The target is a SnoaL-like domain-containing protein from Bacteroidota.

Target sequence: MTNDKFRIVFEKYLDAFAKESPAEQEQLLNSSVAEDVIFTNPGVDGRGRSSLLAHATGFQKKFPGGYFRVNWFRQQHGQLLSEWTQYDQQGQALFTAHSYGRLNEDGLLIHLAGFWADGAV

Starting nanobody, numbered sequentially along the chain rather than by an antibody scheme: QVQLVESGGGLVQAGGSLRLSCAASGFTDSNAVIAWYRQAPGKEREWVAAIEGYRGRPRYADSVKGRFTISRDNAKNTVYLQMNSLKPEDTAVYYCNVNLPGIYFGIYKYWGQGTQVTVSA

Predicted structure:
């Protein structure tokens, strides 16, 4: 049996993107990320939980019913590395990418970085 | 630029087999989801099978599960669809598809020209 509370927190963060209600998204982010979280990916260099909530709300507007699933997860010294796949509402896989995360002593994500190549090559 | 070239289609009797190939280039395949779709005359294009990311997790539509096998040769950057126990209802143009991520929730969808599969009774 594996105790994986870092994975649970990371999955709450991902699940926030899957909720249609901004109130549900906010509730999940409040229990997974710090107020001053830094989050980056190829298109975003942002800071703050409220900015991340806006990002999650934008995801649901673009991909109603879309969601993420973790393929694998590693953790060490308050840091995580994960591979995940984005799915559409019909459950079709769209793409696979990777995330780094760092948690504070309270078990909240303080830094999130997503990595993928821009497909416009 | 992204290029997808299908080959291996043809005419085959019911119960027979064909192997389709999709030669892919012009993108980073660690984030790609490569899939096969098919379109029969008078029908909408339907998903058949997909292989996710570099390590290659296969998925199948129920109508082909157990009969079709998707695989990837990373050295050749080629995806295969082995089609066994073919039925007349498998007759269609088969298309290779890749989905690549972009910025701001962009998804770039690329399609090959298609290869005809005809299954005679």
């Amino acid at each position: 049996m594996t105790n994986d509370k870092f994975r649970i927190v990371f999955e709450k963060y991902l699940d926030a993107f899957a909720k249609e209600s901004p109130a549900e998204q906010e509730q999940l982010l409040n229990s997974s990320v710090a107020e001053d979280v830094i989050f980056t990916n190829p298109g975003v260099d942002g800071r703050g939980r409220s900015s991340l909530l806006a990002h999650a709300t934008g995801f649901q507007k673009k991909f109603p019913g879309g969601y993420f699933r973790v393929n694998w997860f590693r953790q060490q010294h308050g840091q995580l590395l994960s591979e995940w796949t984005q799915y559409d509402q019909q459950g079709q896989a769209l793409f696979t990418a990777h995330s780094y995360g760092r948690l504070n002593e309270d078990g909240l994500l303080i830094h999130l970085a997503g990595f993928w190549a821009d497909g416009a090559v | 630029q992204v290029q997808l070239v299908e080959s291996g289609g043809g005419l085959v009797q019911a119960g027979g087999s064909l192997r389709l190939s999709c030669a892919a280039s012009g993108f980073t395949d660690s984030n790609a989801v490569i899939a096969w779709y098919r379109q029969a005359p008078g029908k909408e294009r339907e998903w058949v099978a997909a292989i996710e990311g570099y390590r290659g997790r296969p998925r199948y539509a129920d109508s082909v599960k157990g009969r079709f096998t998707i695989s990837r040769d990373n050295a050749k950057n080629t995806v295969y669809l082995q089609m066994n126990s073919l039925k007349p209802e498998d007759t269609a143009v088969y298309y290779c598809n890749v989905n690549l991520p972009g910025i701001y929730f962009g998804i770039y969808k690329y399609w090959g020209q298609g290869t005809q599969v005809t299954v005679s009774a």

Every structure and effect described here comes from computer prediction, not measurement.

## Variant 1: G102→I

Swapped into the starting nanobody, the G102→I mutation in CDR3 is predicted to impair binding. G102 hydrogen-bonds through its backbone to the target's W116, whereas the variant cannot be placed on the target with confidence. Glycine fits tight spaces and unusual backbone angles, so a branched side chain may crowd the site or distort the loop.

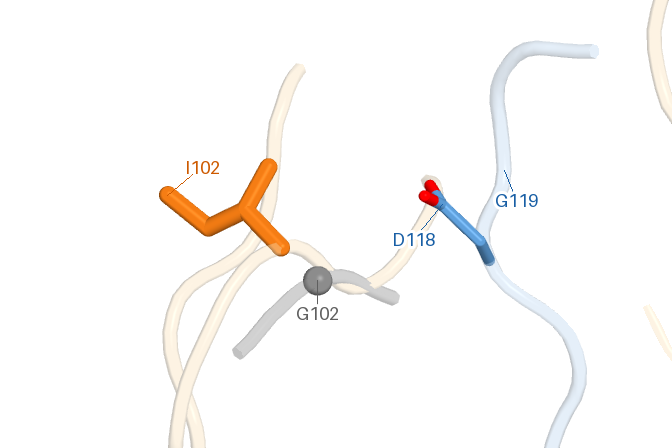
G102→I beside target D118 and G119, with the old side chain in gray, the new one in orange and target residues in blue. In every panel, a dashed line is a polar contact in that particular model; the description keeps to bonds found in a majority of the models.

## Variant 2: V33→I + Y104→V

Once V33→I + Y104→V is introduced, the modelled interaction weakens. V33 in CDR1 rests against target A93, L94 and F95, while Y104 in CDR3 lies on target G43 and hydrogen-bonds to its backbone. Isoleucine may overfill the first site, and valine offers neither a ring nor a hydroxyl at the second. The variant has no reliable binding geometry, and either mutation could be responsible.

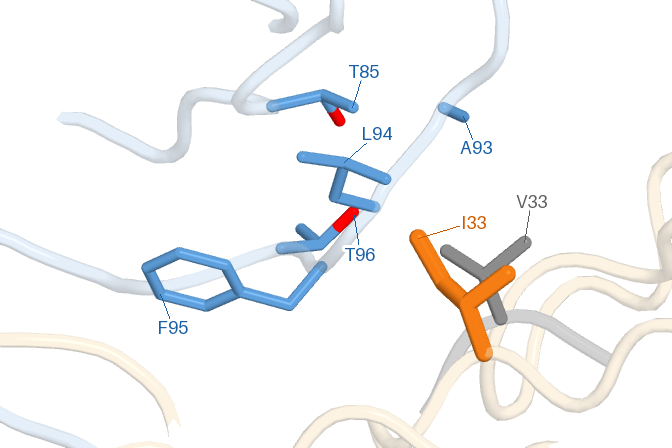
V33→I among target T85, A93, L94, F95 and T96.

## Variant 3: N31→D

The N31→D variant is predicted to bind less strongly than the parent sequence. N31 in CDR1 pairs backbone to backbone with target T96, hydrogen-bonds to the backbones of T96 and A117, and leans on W116. Aspartate has nearly the same shape, but its side chain is charged and cannot donate hydrogen bonds. The variant's placement is uncertain, but the result suggests that the neutral amide matters.

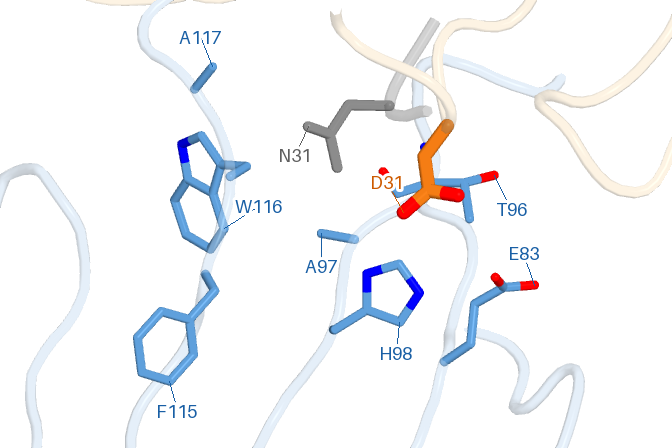
N31→D, overlaid on the parent's pose, near target T96, W116 and A117.

## Variant 4: I107→T

Placed in the parent sequence, I107→T lowers the expected affinity. I107 in CDR3 nestles against two target rings, F63 and F95, and no dependable arrangement emerges with threonine. The smaller, polar side chain probably covers this hydrophobic patch less well.

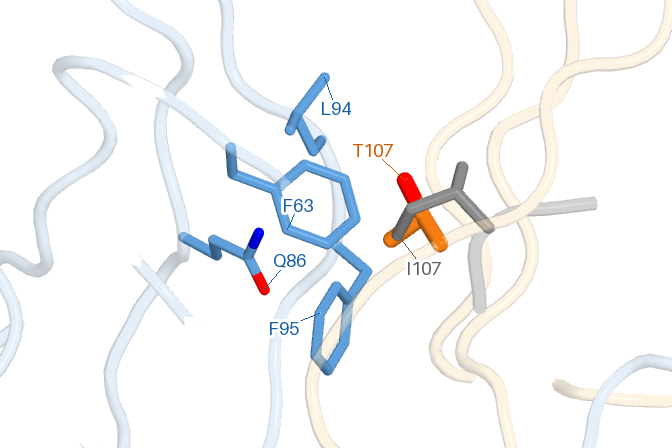
I107→T near target F63, Q86, L94 and F95.

## Variant 5: P101→F

With P101→F in place, the predicted interaction weakens. P101 in CDR3 sits against target F95 and W116 and forms a backbone hydrogen bond with G119. Aromatic neighbors might seem to invite another ring, yet the variant finds no convincing fit. Proline's compactness and its restraint on the backbone may both be needed.

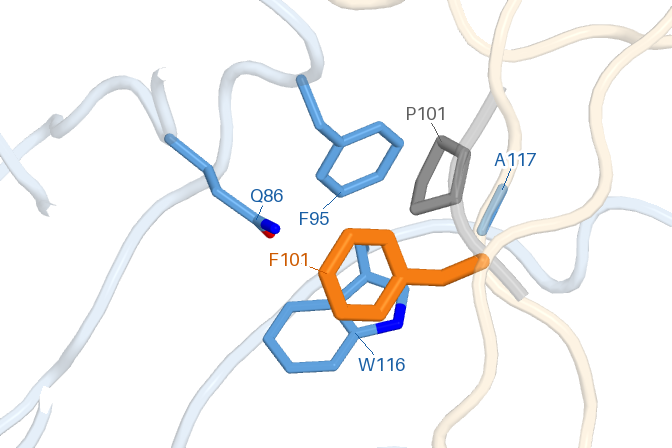
P101→F near target Q86, F95, W116 and A117.

## Variant 6: N99→M

The N99→M variant is expected to bind less tightly than the parent sequence. N99, near the start of CDR3, touches target L94. Methionine should in principle suit a leucine, so this contact does not explain the loss, and the variant's modelled position is too uncertain to help.

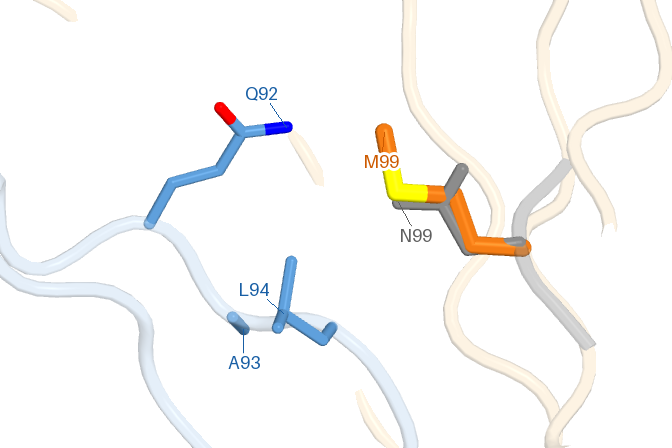
N99→M beside target Q92, A93 and L94.

## Variant 7: Y108→E

Substituted into the parent sequence, Y108→E impairs computed binding. Y108 in CDR3 covers G119 and A120 in the target's C-terminal loop, but the glutamate variant has no well-defined placement. A broad ring plausibly suits these small residues better than a flexible acid, which might also be repelled by the neighboring target D118.

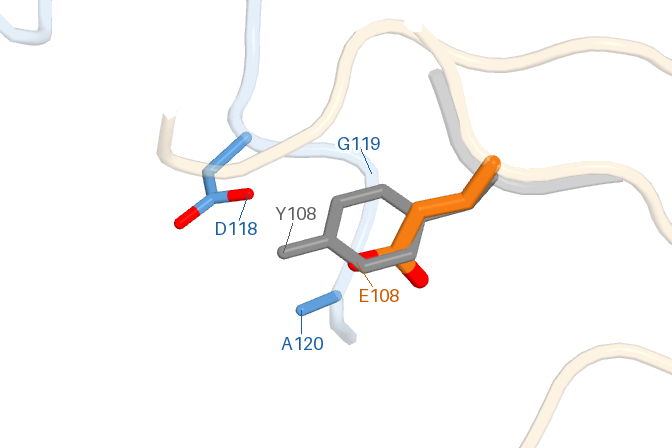
Y108→E, overlaid on the parent's pose, beside target D118, G119 and A120.

## Variant 8: P101→K

Once P101→K is introduced, the interaction is predicted to weaken. No trustworthy complex forms to replace proline's contacts with target F95, W116 and G119. Lysine and phenylalanine differ greatly in chemistry but fare alike here, which points to what they share: more bulk than proline and less backbone restraint.

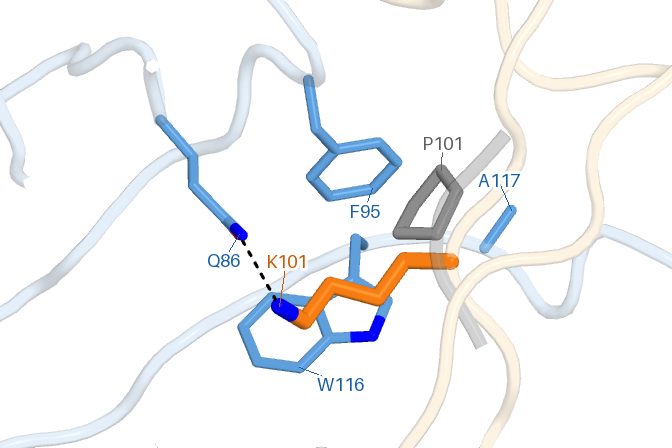
P101→K near target Q86, F95, W116 and A117.

## Variant 9: E52→S

The E52→S variant binds less strongly than the parent sequence in the prediction. E52 in CDR2 hydrogen-bonds to target Y87 and presses against A93. The variant's orientation is unresolved, but serine is probably too short to reach across to this surface.

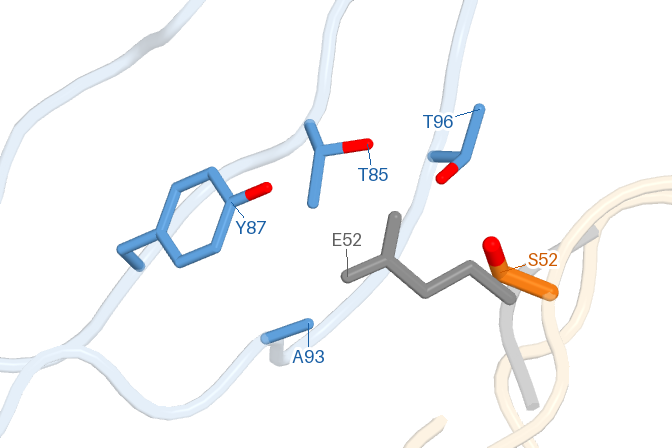
E52→S facing target T85, Y87, A93 and T96.

## Variant 10: E52→F

Swapped into the parent sequence, E52→F boosts predicted binding. Phenylalanine gives up the hydrogen bond to target Y87, keeps the contact with A93, and extends over T85 and T96. Taken with the serine result, this suggests that filling the space against the target's strands matters more than that hydrogen bond.

Elsewhere, binder S30 and Y54 gain hydrogen bonds through their backbones to target T96 and E83, respectively. Binder R55 also comes close to target R74, a potentially unfavorable meeting of positive charges. E52→F is carried forward into the parent sequence.

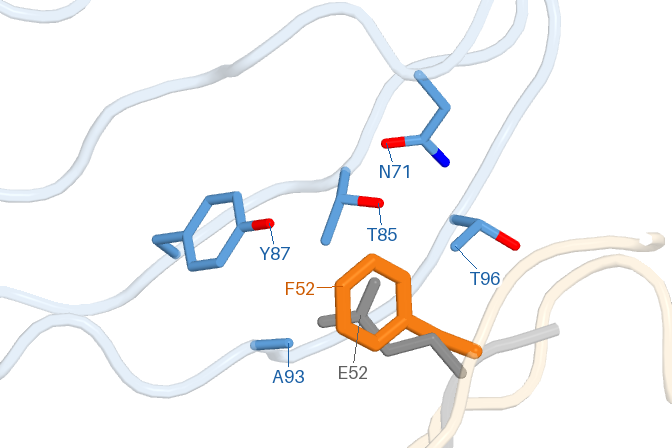
E52→F facing target N71, T85, Y87, A93 and T96.

## Variant 11: G102→D

When G102→D enters the new parent sequence, the modelled interaction weakens sharply. Glycine's backbone bond to target W116 gives way to a complex that cannot be reliably positioned. Charge repulsion from target D118 may contribute, but neutral isoleucine also loses ground, so the simpler inference is that this position has little tolerance for a side chain.

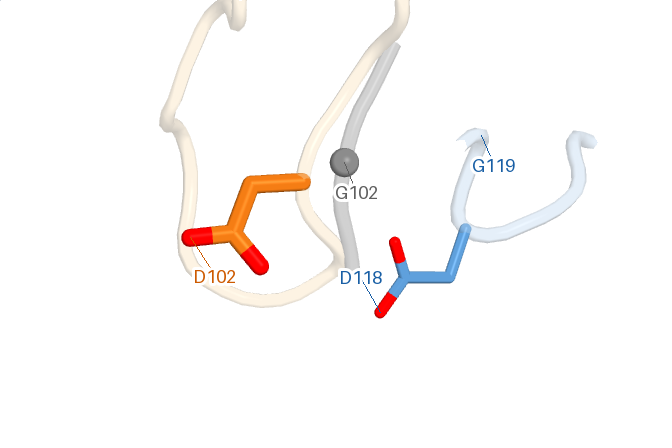
G102→D beside target D118 and G119.

## Variant 12: F105→W

The F105→W variant is predicted to bind far more strongly than the parent sequence. In the parent, F105 of CDR3 lies against target H55, G58 and K62. Tryptophan retains these contacts and also reaches F63. Its larger ring system probably buries more of this surface, including the hydrocarbon stem of the lysine. F105→W joins the parent sequence.

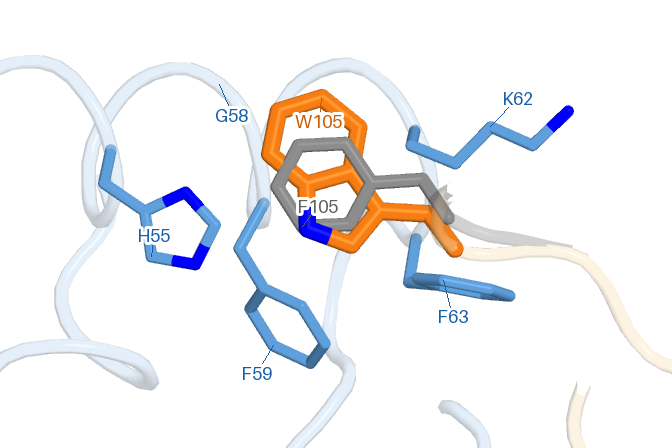
F105→W against target H55, G58, F59, K62 and F63.

## Variant 13: Y54→S + W105→G

Introduced together, Y54→S + W105→G improve predicted binding. Y54 in CDR2 hydrogen-bonds to target E83 only through its backbone. Serine keeps that bond and adds side-chain hydrogen bonds to target W72 and E83, its short reach apparently suiting these polar groups. Meanwhile, G105 abandons the tryptophan's contacts with target H55, G58 and F63 and only grazes K62. Binder R57 also loses a hydrogen bond to the backbone of target N71.

The new serine bonds may outweigh the losses, or glycine may relax CDR3, but neither mutation is tested alone. Evidently a ring at position 105 can help without being indispensable. Both mutations are carried forward.

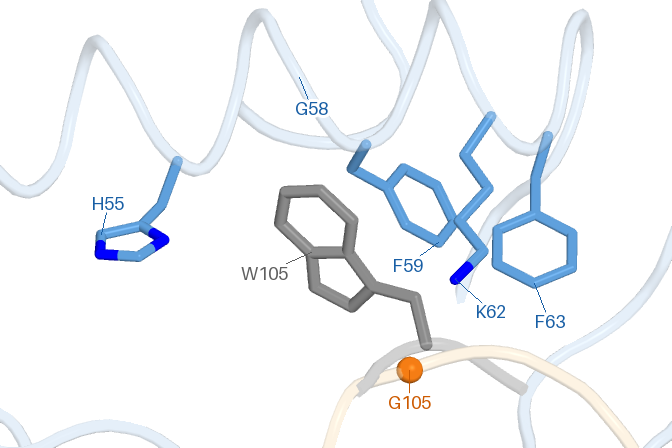
W105→G near target H55, G58, F59, K62 and F63.

## Variant 14: P101→N

Once P101→N is introduced, the computed interaction becomes much weaker. Proline still contacts target F95, W116 and G119 in the parent, while the variant settles into no credible position. Asparagine is much smaller than phenylalanine or lysine, so bulk alone is unlikely to explain all three losses. Proline's rigid, nonpolar ring appears to be what counts.

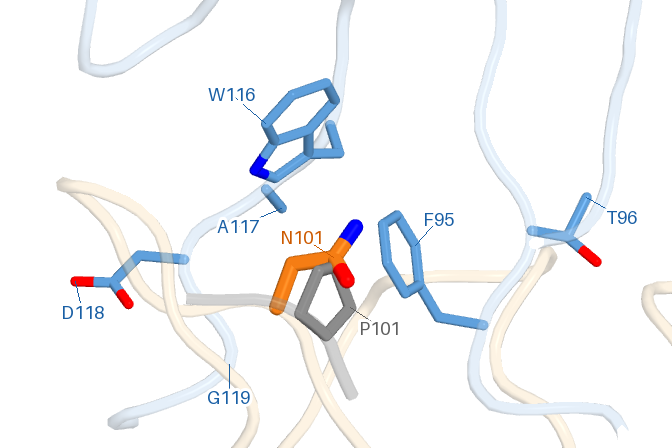
P101→N, overlaid on the parent's pose, near target F95, W116 and G119.

## Variant 15: N31→V + Y104→R

The N31→V + Y104→R variant is expected to bind far less strongly than the parent sequence. Valine cannot make N31's side-chain hydrogen bonds to the backbones of target T96 and A117. Arginine replaces the ring resting on target G43 with a long, charged chain. The complex is poorly determined and the two effects cannot be separated, though the loss is consistent with the earlier N31→D result.

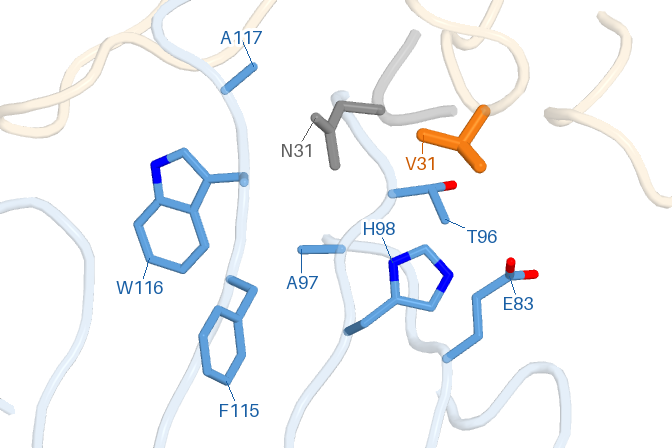
N31→V, overlaid on the parent's pose, near target T96, W116 and A117.

## Variant 16: K109→F

Placed in the parent sequence, K109→F severely impairs predicted binding. K109 in CDR3 only brushes target L94, and the variant yields no clear binding mode. So slight a contact does not account for the loss; an effect on the loop's shape is one possibility.

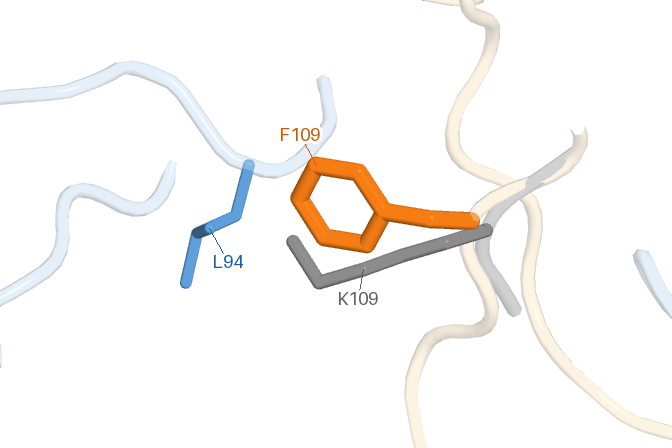
K109→F, overlaid on the parent's pose, near target L94.

## Variant 17: N99→M + Y108→L

With N99→M + Y108→L in place, the predicted interaction weakens greatly. The parent's N99 touches target L94 and its Y108 covers G119 and A120, but the variant's contacts cannot be established. Leucine is hydrophobic yet lacks tyrosine's flat face. However, N99→M is already unfavorable alone in the starting nanobody, so leucine's share of the loss is unknown.

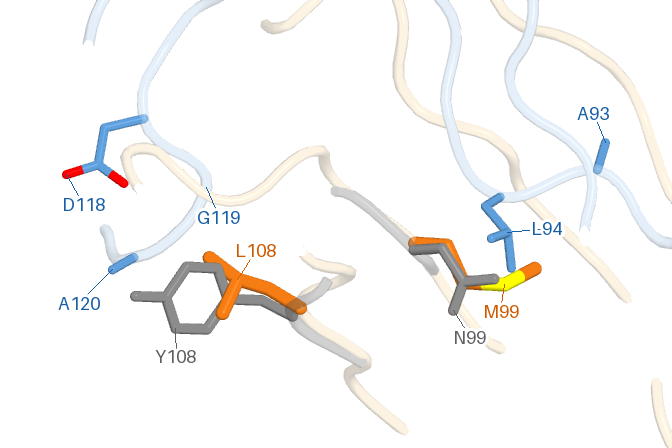
N99→M + Y108→L, overlaid on the parent's pose, near target L94, G119 and A120.

## The resulting design

The best design is variant 13, which differs from the start by E52→F + Y54→S + F105→G. It has a confidently modelled interface and is predicted to bind far more strongly than the starting nanobody.

Final sequence: QVQLVESGGGLVQAGGSLRLSCAASGFTDSNAVIAWYRQAPGKEREWVAAIFGSRGRPRYADSVKGRFTISRDNAKNTVYLQMNSLKPEDTAVYYCNVNLPGIYGGIYKYWGQGTQVTVSA

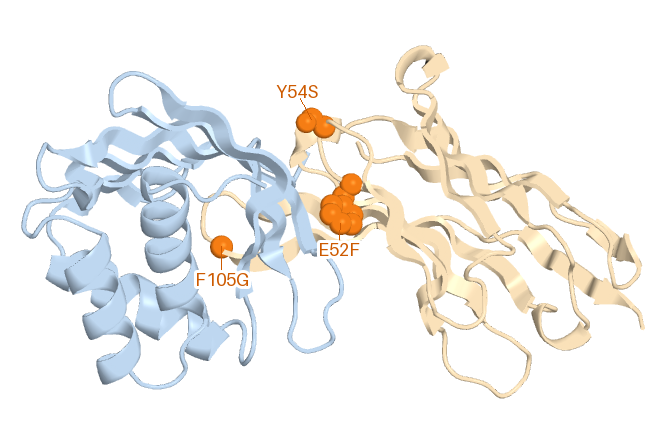
The final complex, with the target in pale blue, the binder in pale orange and side chains that differ from the start as orange spheres.

## What the target asks of a binder

The predictions favor a binder that grips the target's A93–T96 strand and its W116–A120 stretch through close packing and hydrogen bonds to the backbone. On the binder, this means a neutral amide at N31, proline at 101 against target F95 and W116, and glycine at 102. Hydrophobic I107 suits target F63 and F95, and the ring of Y108 suits G119 and A120. N99 and K109 are worth retaining although their contacts do not show why, as are V33 and Y104, which are changed only in pairs.

Predicted gains come from CDR2 and position 105. Position 52 favors a large nonpolar ring over target T85, Y87 and A93. At 105, tryptophan is preferred to phenylalanine, while the best design combines glycine there with a serine at 54 that hydrogen-bonds to target W72 and E83.

The predictions argue against acidic residues at binder positions 31, 102 and 108, short polar residues at 52 and 107, and disturbing the P101–G102 pair. Added hydrophobicity is no general remedy, since it is unfavorable at 99, 102 and 109.